An arginine projected from a helix at one end of the binding site, offering hydrogen bonds to any backbone that came near. Beside it lay a nonpolar patch of leucines, alanines and prolines, and beyond that a loop carrying two cysteines. This surface belonged to a Micromonospora flavin reductase, possibly just one domain of it, and the binder was a nanobody. Every structure and every verdict on binding came from prediction, not measurement.

Target sequence: MIARPRPHLPMRPAWLCRNCAAPWPCGPAQLALAAEFYGHSIALAFYLAASMQEAIDDAYGLGLCPDLPALHARFLGWLSLARRSHR

Starting nanobody: QVQLVESGGGSVQPGESLRLSCQASGRSIKGMPLAWYRQAPGKQRELVARIDSDGKIEYGDSAWGRFTISRDNTRNTVYLQMTSLNVEDTAVYYCNGQEYKRRGAGLVDQYWGRGTQVTVSS

Numbering runs sequentially along each chain, not by an antibody scheme, and all swaps were made in the binder. At the start, the binder's CDR3, the third of its variable loops, lay across the nonpolar patch and reached that arginine, the target's Arg74. The binder's framework met the target loop around Arg18 to Ala21.

## Trial 1: Leu34Met

Leu34Met changed a CDR1 residue that had no lasting contact with the target. The swap was predicted to be harmless, and the starting design stayed in place. Methionine made no regular contact either. Elsewhere, the binder's Ala105 and Gly106 lost their hydrogen bonds to target Arg74, and Ala105 left target Ala70, at no evident cost.

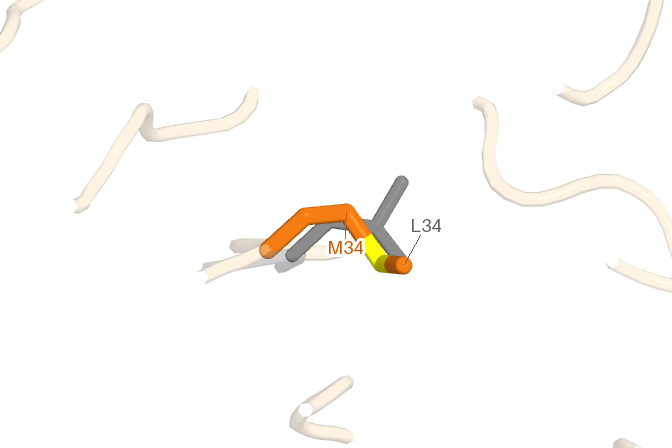
Leu34Met is shown with the old side chain gray and the new one orange; target residues, blue in close-ups, are too distant to appear here. Dashes in these pictures mark polar contacts in a single prediction; the description keeps to bonds found in a majority of the models.

## Trial 2: Asp52Tyr/Ala105Trp

Asp52Tyr/Ala105Trp introduced two aromatic rings. In CDR2, Asp52 had no consistent target partner, while in CDR3, Ala105 rested on target Ala70 and hydrogen-bonded through its backbone to target Arg74. The pair was predicted to destabilize the complex severely and was dropped. No reliable binding arrangement emerged. Tryptophan may have been too bulky beside the helix, but neither swap was tested alone.

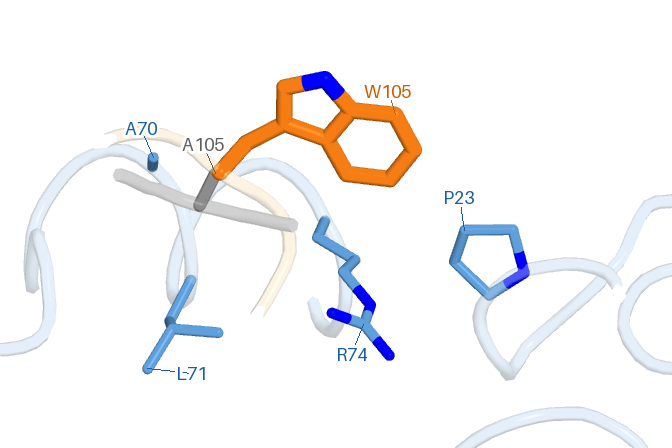
Ala105Trp is shown with target Pro23, Ala70, Leu71 and Arg74.

## Trial 3: Gly106Asn

Gly106Asn gave a side chain to a CDR3 glycine whose backbone had bonded to target Arg74. This was predicted to be helpful, and the variant became the best design so far. The asparagine lost that bond and only grazed target Pro23. However, the binder's Leu107 gained packing against target Leu64 and Pro66, and its Leu47 against target Arg18. Replacing a flexible glycine may have favored a loop shape that seated the neighboring leucine better.

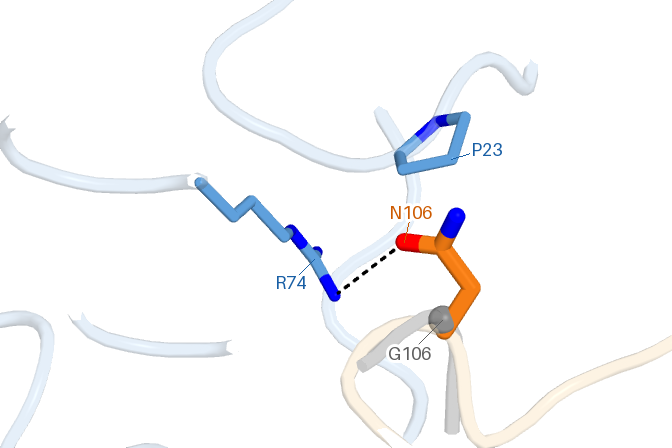
Gly106Asn appears beside target Pro23 and Arg74.

## Trial 4: Gly104Ile/Gln110Val

Gly104Ile/Gln110Val placed two branched side chains in CDR3. Gly104 had shared a backbone hydrogen bond with target Asp67, and Gln110 had lain against target Leu16 while bonding to the backbone of target Ala21. The combination was expected to hurt badly and was discarded. The binder could not be placed with confidence. Valine cannot make glutamine's side-chain hydrogen bond, and isoleucine restricts the backbone far more than glycine, so either could have been responsible.

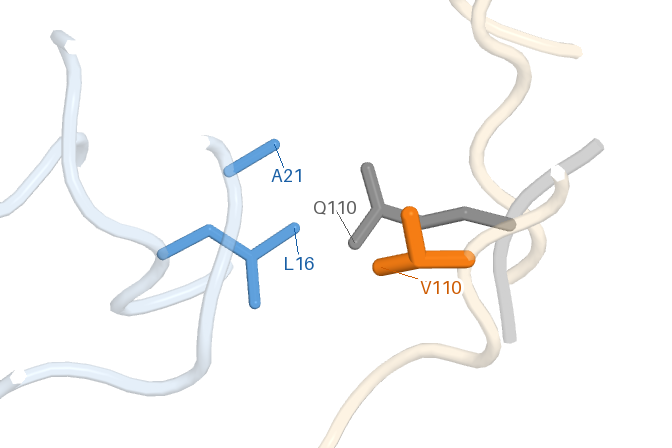
Gln110Val is drawn with target Leu16 and Ala21.

## Trial 5: Ala105Gly

Ala105Gly removed a methyl group from a residue that now only brushed target Asp67, Ala70, Leu71 and Arg74. Predicted stability was essentially unchanged, so alanine stayed. The glycine formed a backbone hydrogen bond to target Arg74, an interaction that requires no side chain from the binder.

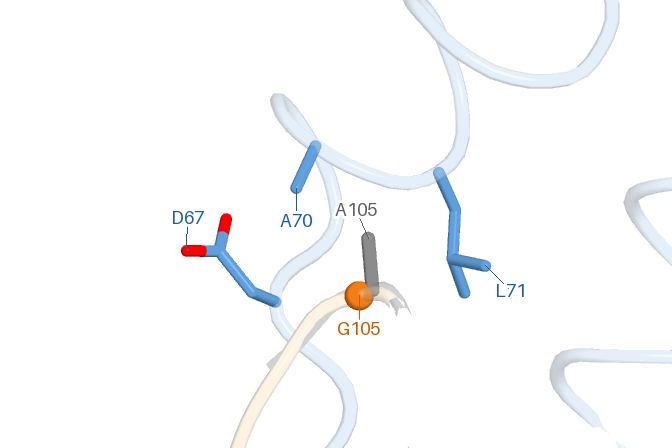
Ala105Gly is shown near target Asp67, Ala70 and Leu71.

## Trial 6: Arg102Ala

Arg102Ala shortened a CDR3 residue whose backbone had paired with that of target Cys65. The swap was predicted to stabilize the complex and was carried forward with Gly106Asn.

Alanine only skimmed target Leu64, Cys65 and Pro66, and the loop's contacts shifted. Its backbone bonds to target Cys65 and Asp67 disappeared, as did packing from binder Arg103 to target Cys65 and from binder Leu107 to target Leu64. In exchange, the binder's Tyr100, Ala105 and Leu107 settled against the target's Pro13, Arg74 and Ala59, respectively. Removing the long, charged side chain probably allowed a fit worth more than the lost bonds.

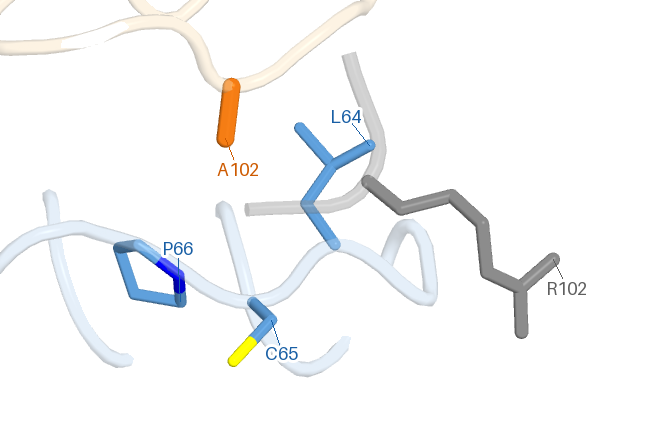
Arg102Ala is shown with target Leu64, Cys65 and Pro66, the old binder overlaid on the new pose.

## Trial 7: Ala105Gly

Ala105Gly was tried in this rearranged loop, where alanine leaned on target Ala70 and Arg74 and bonded to the latter through its backbone. The swap was expected neither to help nor to hurt, and was not kept. Glycine gave up the packing but preserved the bond, suggesting that the methyl group contributed little.

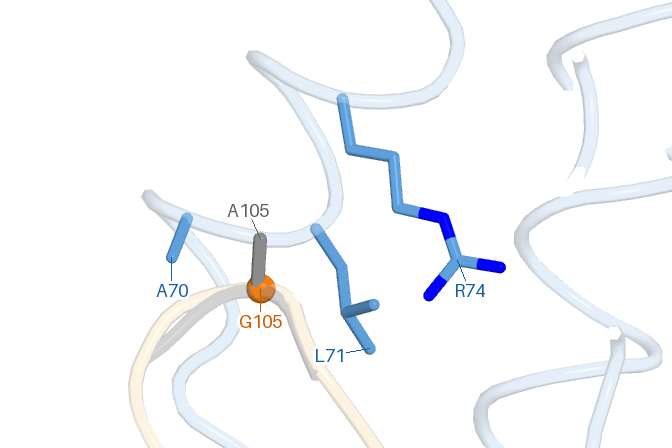
Ala105Gly appears with target Ala70, Leu71 and Arg74.

## Trial 8: Glu58Asp/Ala105Gly

Glu58Asp/Ala105Gly removed the same methyl group from beside target Ala70 and Arg74, and shortened a CDR2 glutamate that lightly touched target Met11 and Arg18. Together the swaps were predicted to be helpful, and both entered the best design so far. Asp58 had no persistent target contact, while Gly105 kept the bond to target Arg74. Since Ala105Gly alone had been neutral, the gain probably involved Glu58Asp, by itself or in combination. The contacts did not explain it.

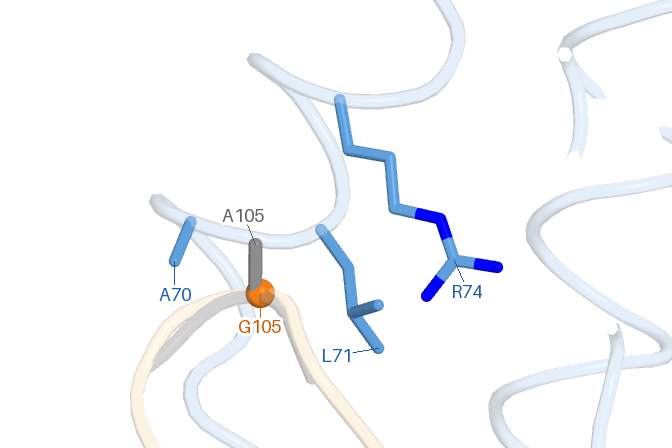
Ala105Gly, one of the two swaps, is drawn with target Ala70, Leu71 and Arg74.

## Trial 9: Tyr100Trp

Tyr100Trp enlarged a CDR3 ring that bridged two stretches of the target, Pro13 and Ala14 on one side and Leu62 and Leu64 on the other. It was predicted to be harmful, and tyrosine was retained. Tryptophan reached the same residues, and a salt bridge appeared between binder Asp58 and target Arg18. The contacts therefore gave no clear reason, although the larger ring may have fitted the patch less well.

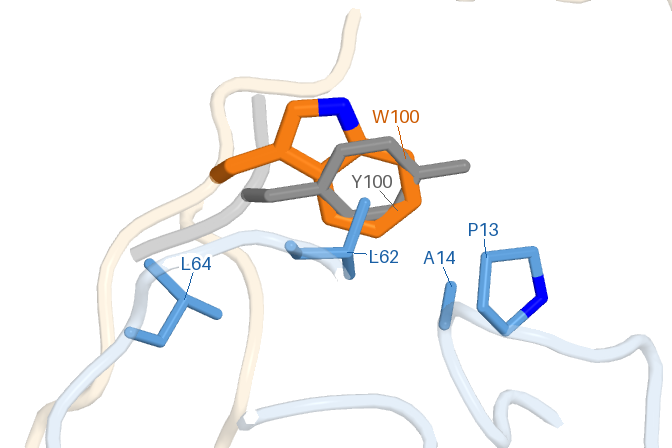
Tyr100Trp is shown among target Pro13, Ala14, Leu62 and Leu64.

## Trial 10: Gln98Glu/Tyr100Trp

Gln98Glu/Tyr100Trp repeated the enlargement of that bridging ring and put a charge on a CDR3 residue resting against target Leu16. The pair was expected to hurt and was set aside. Glutamate made only faint contact with target Ala14 and Leu16, and tryptophan lost target Leu64. A carboxylate is costly to strip of water beside a leucine, but tryptophan alone could have accounted for the outcome.

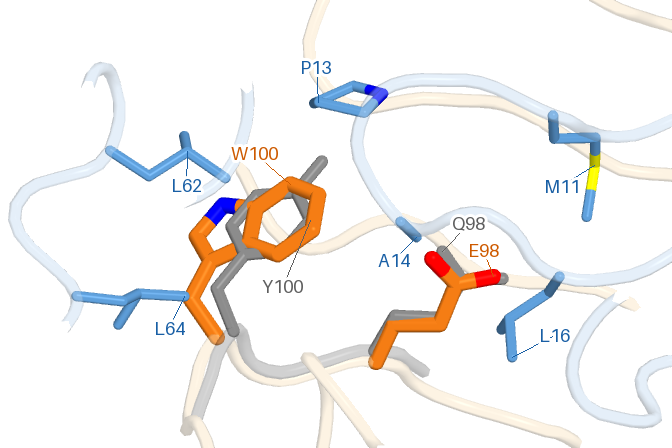
Gln98Glu/Tyr100Trp appears with target Met11, Pro13, Ala14, Leu16, Leu62 and Leu64.

## Trial 11: Tyr100His/Gly104Thr

Tyr100His/Gly104Thr replaced the bridging tyrosine and a glycine that by now only grazed target Asp67 and Ala70. Strong destabilization was predicted, and neither swap was kept. Histidine held target Ala14 and Leu62 but lost Pro13 and Leu64, although binder Ala102 picked up the latter. Threonine added no contact. The smaller, more polar ring probably covered the patch poorly, and threonine may have strained the loop, but their effects could not be separated.

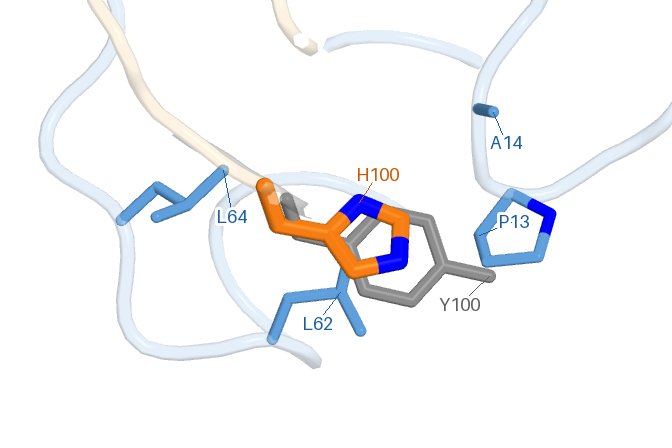
Tyr100His is drawn with target Pro13, Ala14, Leu62 and Leu64.

## Trial 12: Tyr100Ala/Lys101Leu

Tyr100Ala/Lys101Leu removed the ring from the nonpolar patch and replaced the adjacent lysine, which just reached target Leu64. The variant was predicted to be harmful and was dropped. Alanine retained only target Leu64, and the new leucine was as peripheral as the lysine. Gains elsewhere, including a backbone bond from binder Leu47 to target Asn19, did not compensate. The missing ring was the likelier cause.

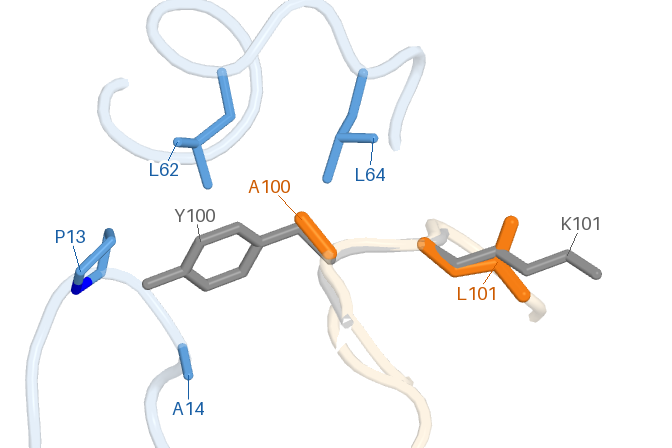
Tyr100Ala/Lys101Leu is shown with target Pro13, Ala14, Leu62 and Leu64.

## Trial 13: Ala102Phe/Gln110Phe

Ala102Phe/Gln110Phe added two rings to CDR3. Ala102 had skimmed target Leu64 to Pro66, and Gln110 had engaged target Leu16 and the backbone of Ala21. These swaps were expected to hurt greatly and went no further. Phe102 lay against target Leu64, Pro66, Asp67 and Leu71, but binder Tyr100 lost its hold on Leu64. Phe110 kept target Leu16 without the hydrogen bond to Ala21. Either loss may have outweighed the added packing.

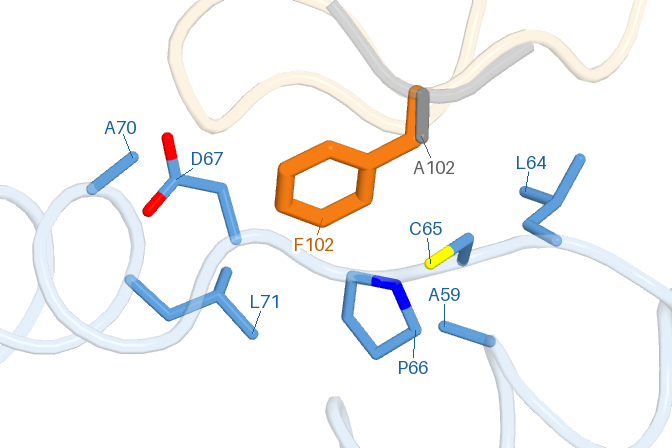
Ala102Phe appears with target Ala59, Leu64, Cys65, Pro66, Asp67, Ala70 and Leu71.

## Trial 14: Tyr100Thr

Tyr100Thr put a small hydroxyl-bearing residue where tyrosine had spanned target Pro13, Ala14, Leu62 and Leu64. It was predicted to destabilize the complex, so tyrosine stayed. Threonine reached only target Leu62, and new contacts elsewhere with target Arg18, Asn19 and Cys20 did not make up the difference. Taken with the tryptophan result, this suggested that the patch suited tyrosine's particular size and shape.

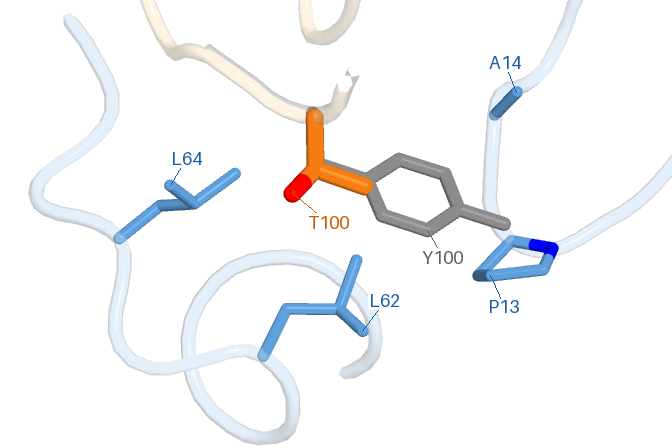
Tyr100Thr is shown among target Pro13, Ala14, Leu62 and Leu64.

## Trial 15: Arg50Ser

Arg50Ser trimmed a CDR2 arginine that lay against target Met11. The swap was predicted to be harmless but was not adopted. Serine had no regular target partner, and binder Tyr100 lost target Leu64, while binder Asp58 formed a salt bridge with target Arg18. Either the lost contacts mattered little here or the salt bridge offset them.

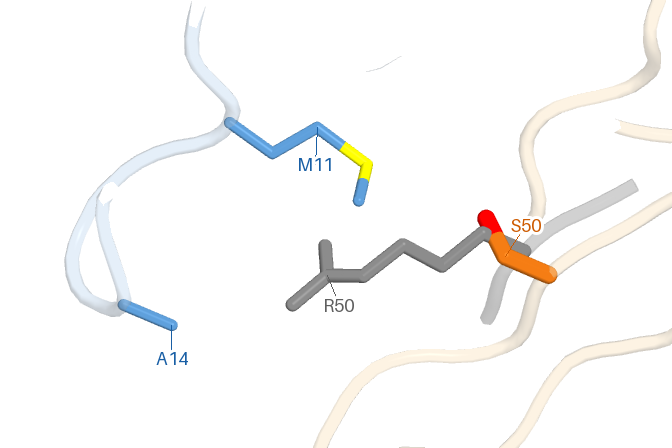
Arg50Ser is drawn with target Met11 and Ala14.

## Trial 16: Lys101Val

Lys101Val removed the charge from a CDR3 residue at the fringe of target Leu64. No real change in stability was predicted, and the best design so far stood. Valine stayed equally marginal, and binder Leu107 lost target Ala59. The side chain at position 101 seemed to contribute little to the interface.

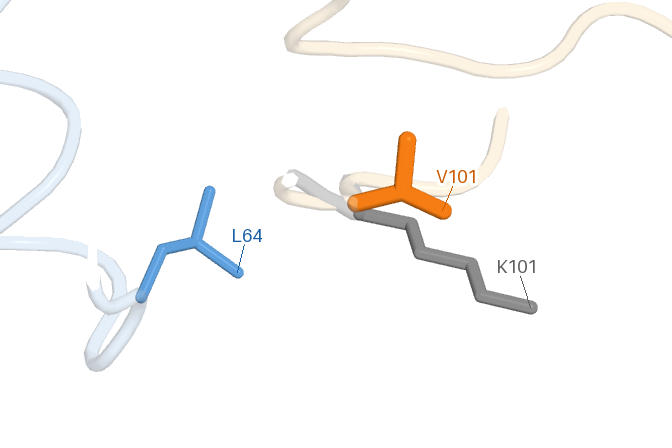
Lys101Val appears beside target Leu64.

## Trial 17: Lys101Arg/Gly105Pro

Lys101Arg/Gly105Pro changed the same lysine near target Leu64, along with the glycine bonded to target Arg74. The pair was predicted to be harmless, with no gain to carry forward. The new arginine only brushed target Leu64. Proline preserved the backbone bond and added packing against target Ala70 and Arg74. Because proline lacks a backbone NH, that bond presumably used the carbonyl oxygen, which glycine and alanine also supply.

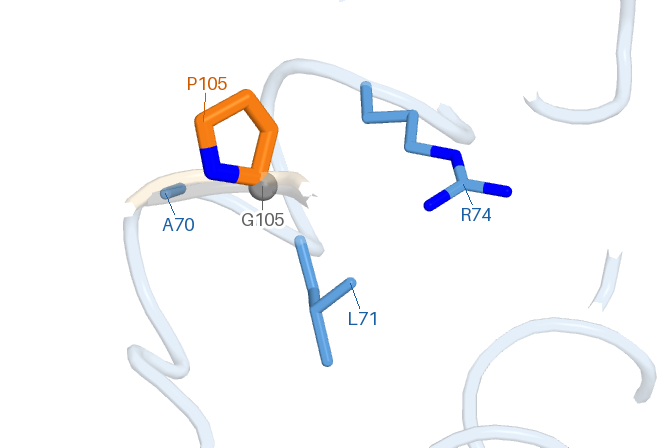
Gly105Pro is shown with target Ala70, Leu71 and Arg74.

## Trial 18: Ala102Gly/Val108Ile

Ala102Gly/Val108Ile shrank the alanine near target Leu64 to Pro66 and enlarged a CDR3 valine seated on target Ala14 and Leu16. The combination was predicted to be very harmful and was rejected. Glycine had no lasting target contact, isoleucine kept valine's partners, and binder Tyr100 lost target Pro13. A looser loop or crowding by isoleucine could have disturbed the tyrosine, but neither swap was isolated.

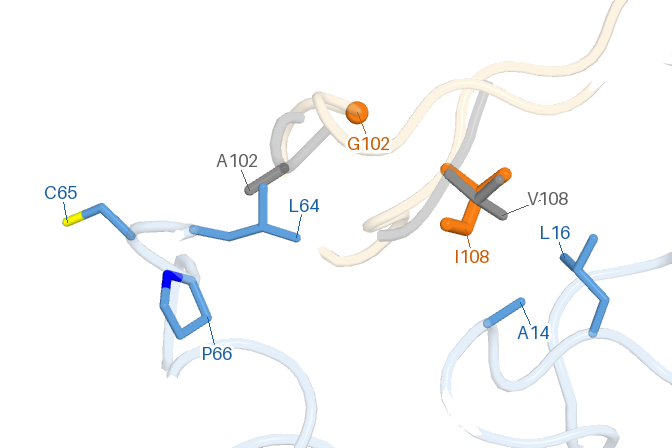
Ala102Gly/Val108Ile is drawn with target Ala14, Leu16, Leu64, Cys65 and Pro66.

## The resulting design

The overall best came from trial 8 and carried Glu58Asp/Arg102Ala/Ala105Gly/Gly106Asn. It was predicted to form a much more stable complex than the starting design, with moderate confidence in the modelled interface.

Final nanobody: QVQLVESGGGSVQPGESLRLSCQASGRSIKGMPLAWYRQAPGKQRELVARIDSDGKIDYGDSAWGRFTISRDNTRNTVYLQMTSLNVEDTAVYYCNGQEYKARGGNLVDQYWGRGTQVTVSS

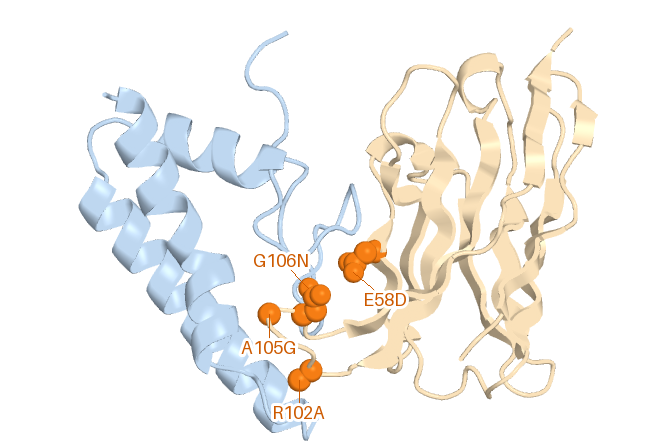
The whole final complex is shown with the target pale blue, the binder pale orange and the side chains that differ from the start as orange spheres.

## What the target wanted

The predictions favored a CDR3 that covered the target's nonpolar surface with closely fitting side chains. The clearest preference was for tyrosine at binder position 100, spanning target Pro13, Ala14, Leu62 and Leu64. Around it, binder Leu107 covered target Ala59 and Leu71, and binder Val108 covered target Ala14 and Leu16. The binder's uncharged Gln98 and Gln110 also met Leu16, with Gln110 bonding to the backbone of target Ala21.

Outside CDR3, the binder's aromatic Tyr37 and Trp112 rested on target Ala21, its Arg45 bonded to the backbone of target Cys20, and its Leu47 and Tyr59 engaged target Arg18. Like Leu107, these were never varied, so their roles rested on the modelled structure alone.

At positions with little direct contact, the predictions favored alanine at 102, asparagine at 106 and, alongside Gly105, aspartate at 58. Position 105 offered its backbone to target Arg74 and accepted glycine, alanine or proline, while positions 50 and 101 tolerated change.

The main thing to avoid was replacing Tyr100, whether with a larger ring or a smaller side chain. Branched residues at 104, tryptophan at 105, phenylalanine or glycine at 102, isoleucine at 108 and nonpolar replacements for Gln110 were also suspect, though each appeared only within a pair predicted to be very harmful. Overall, the predictions favored a well-seated loop over extra bulk or a longer list of contacts.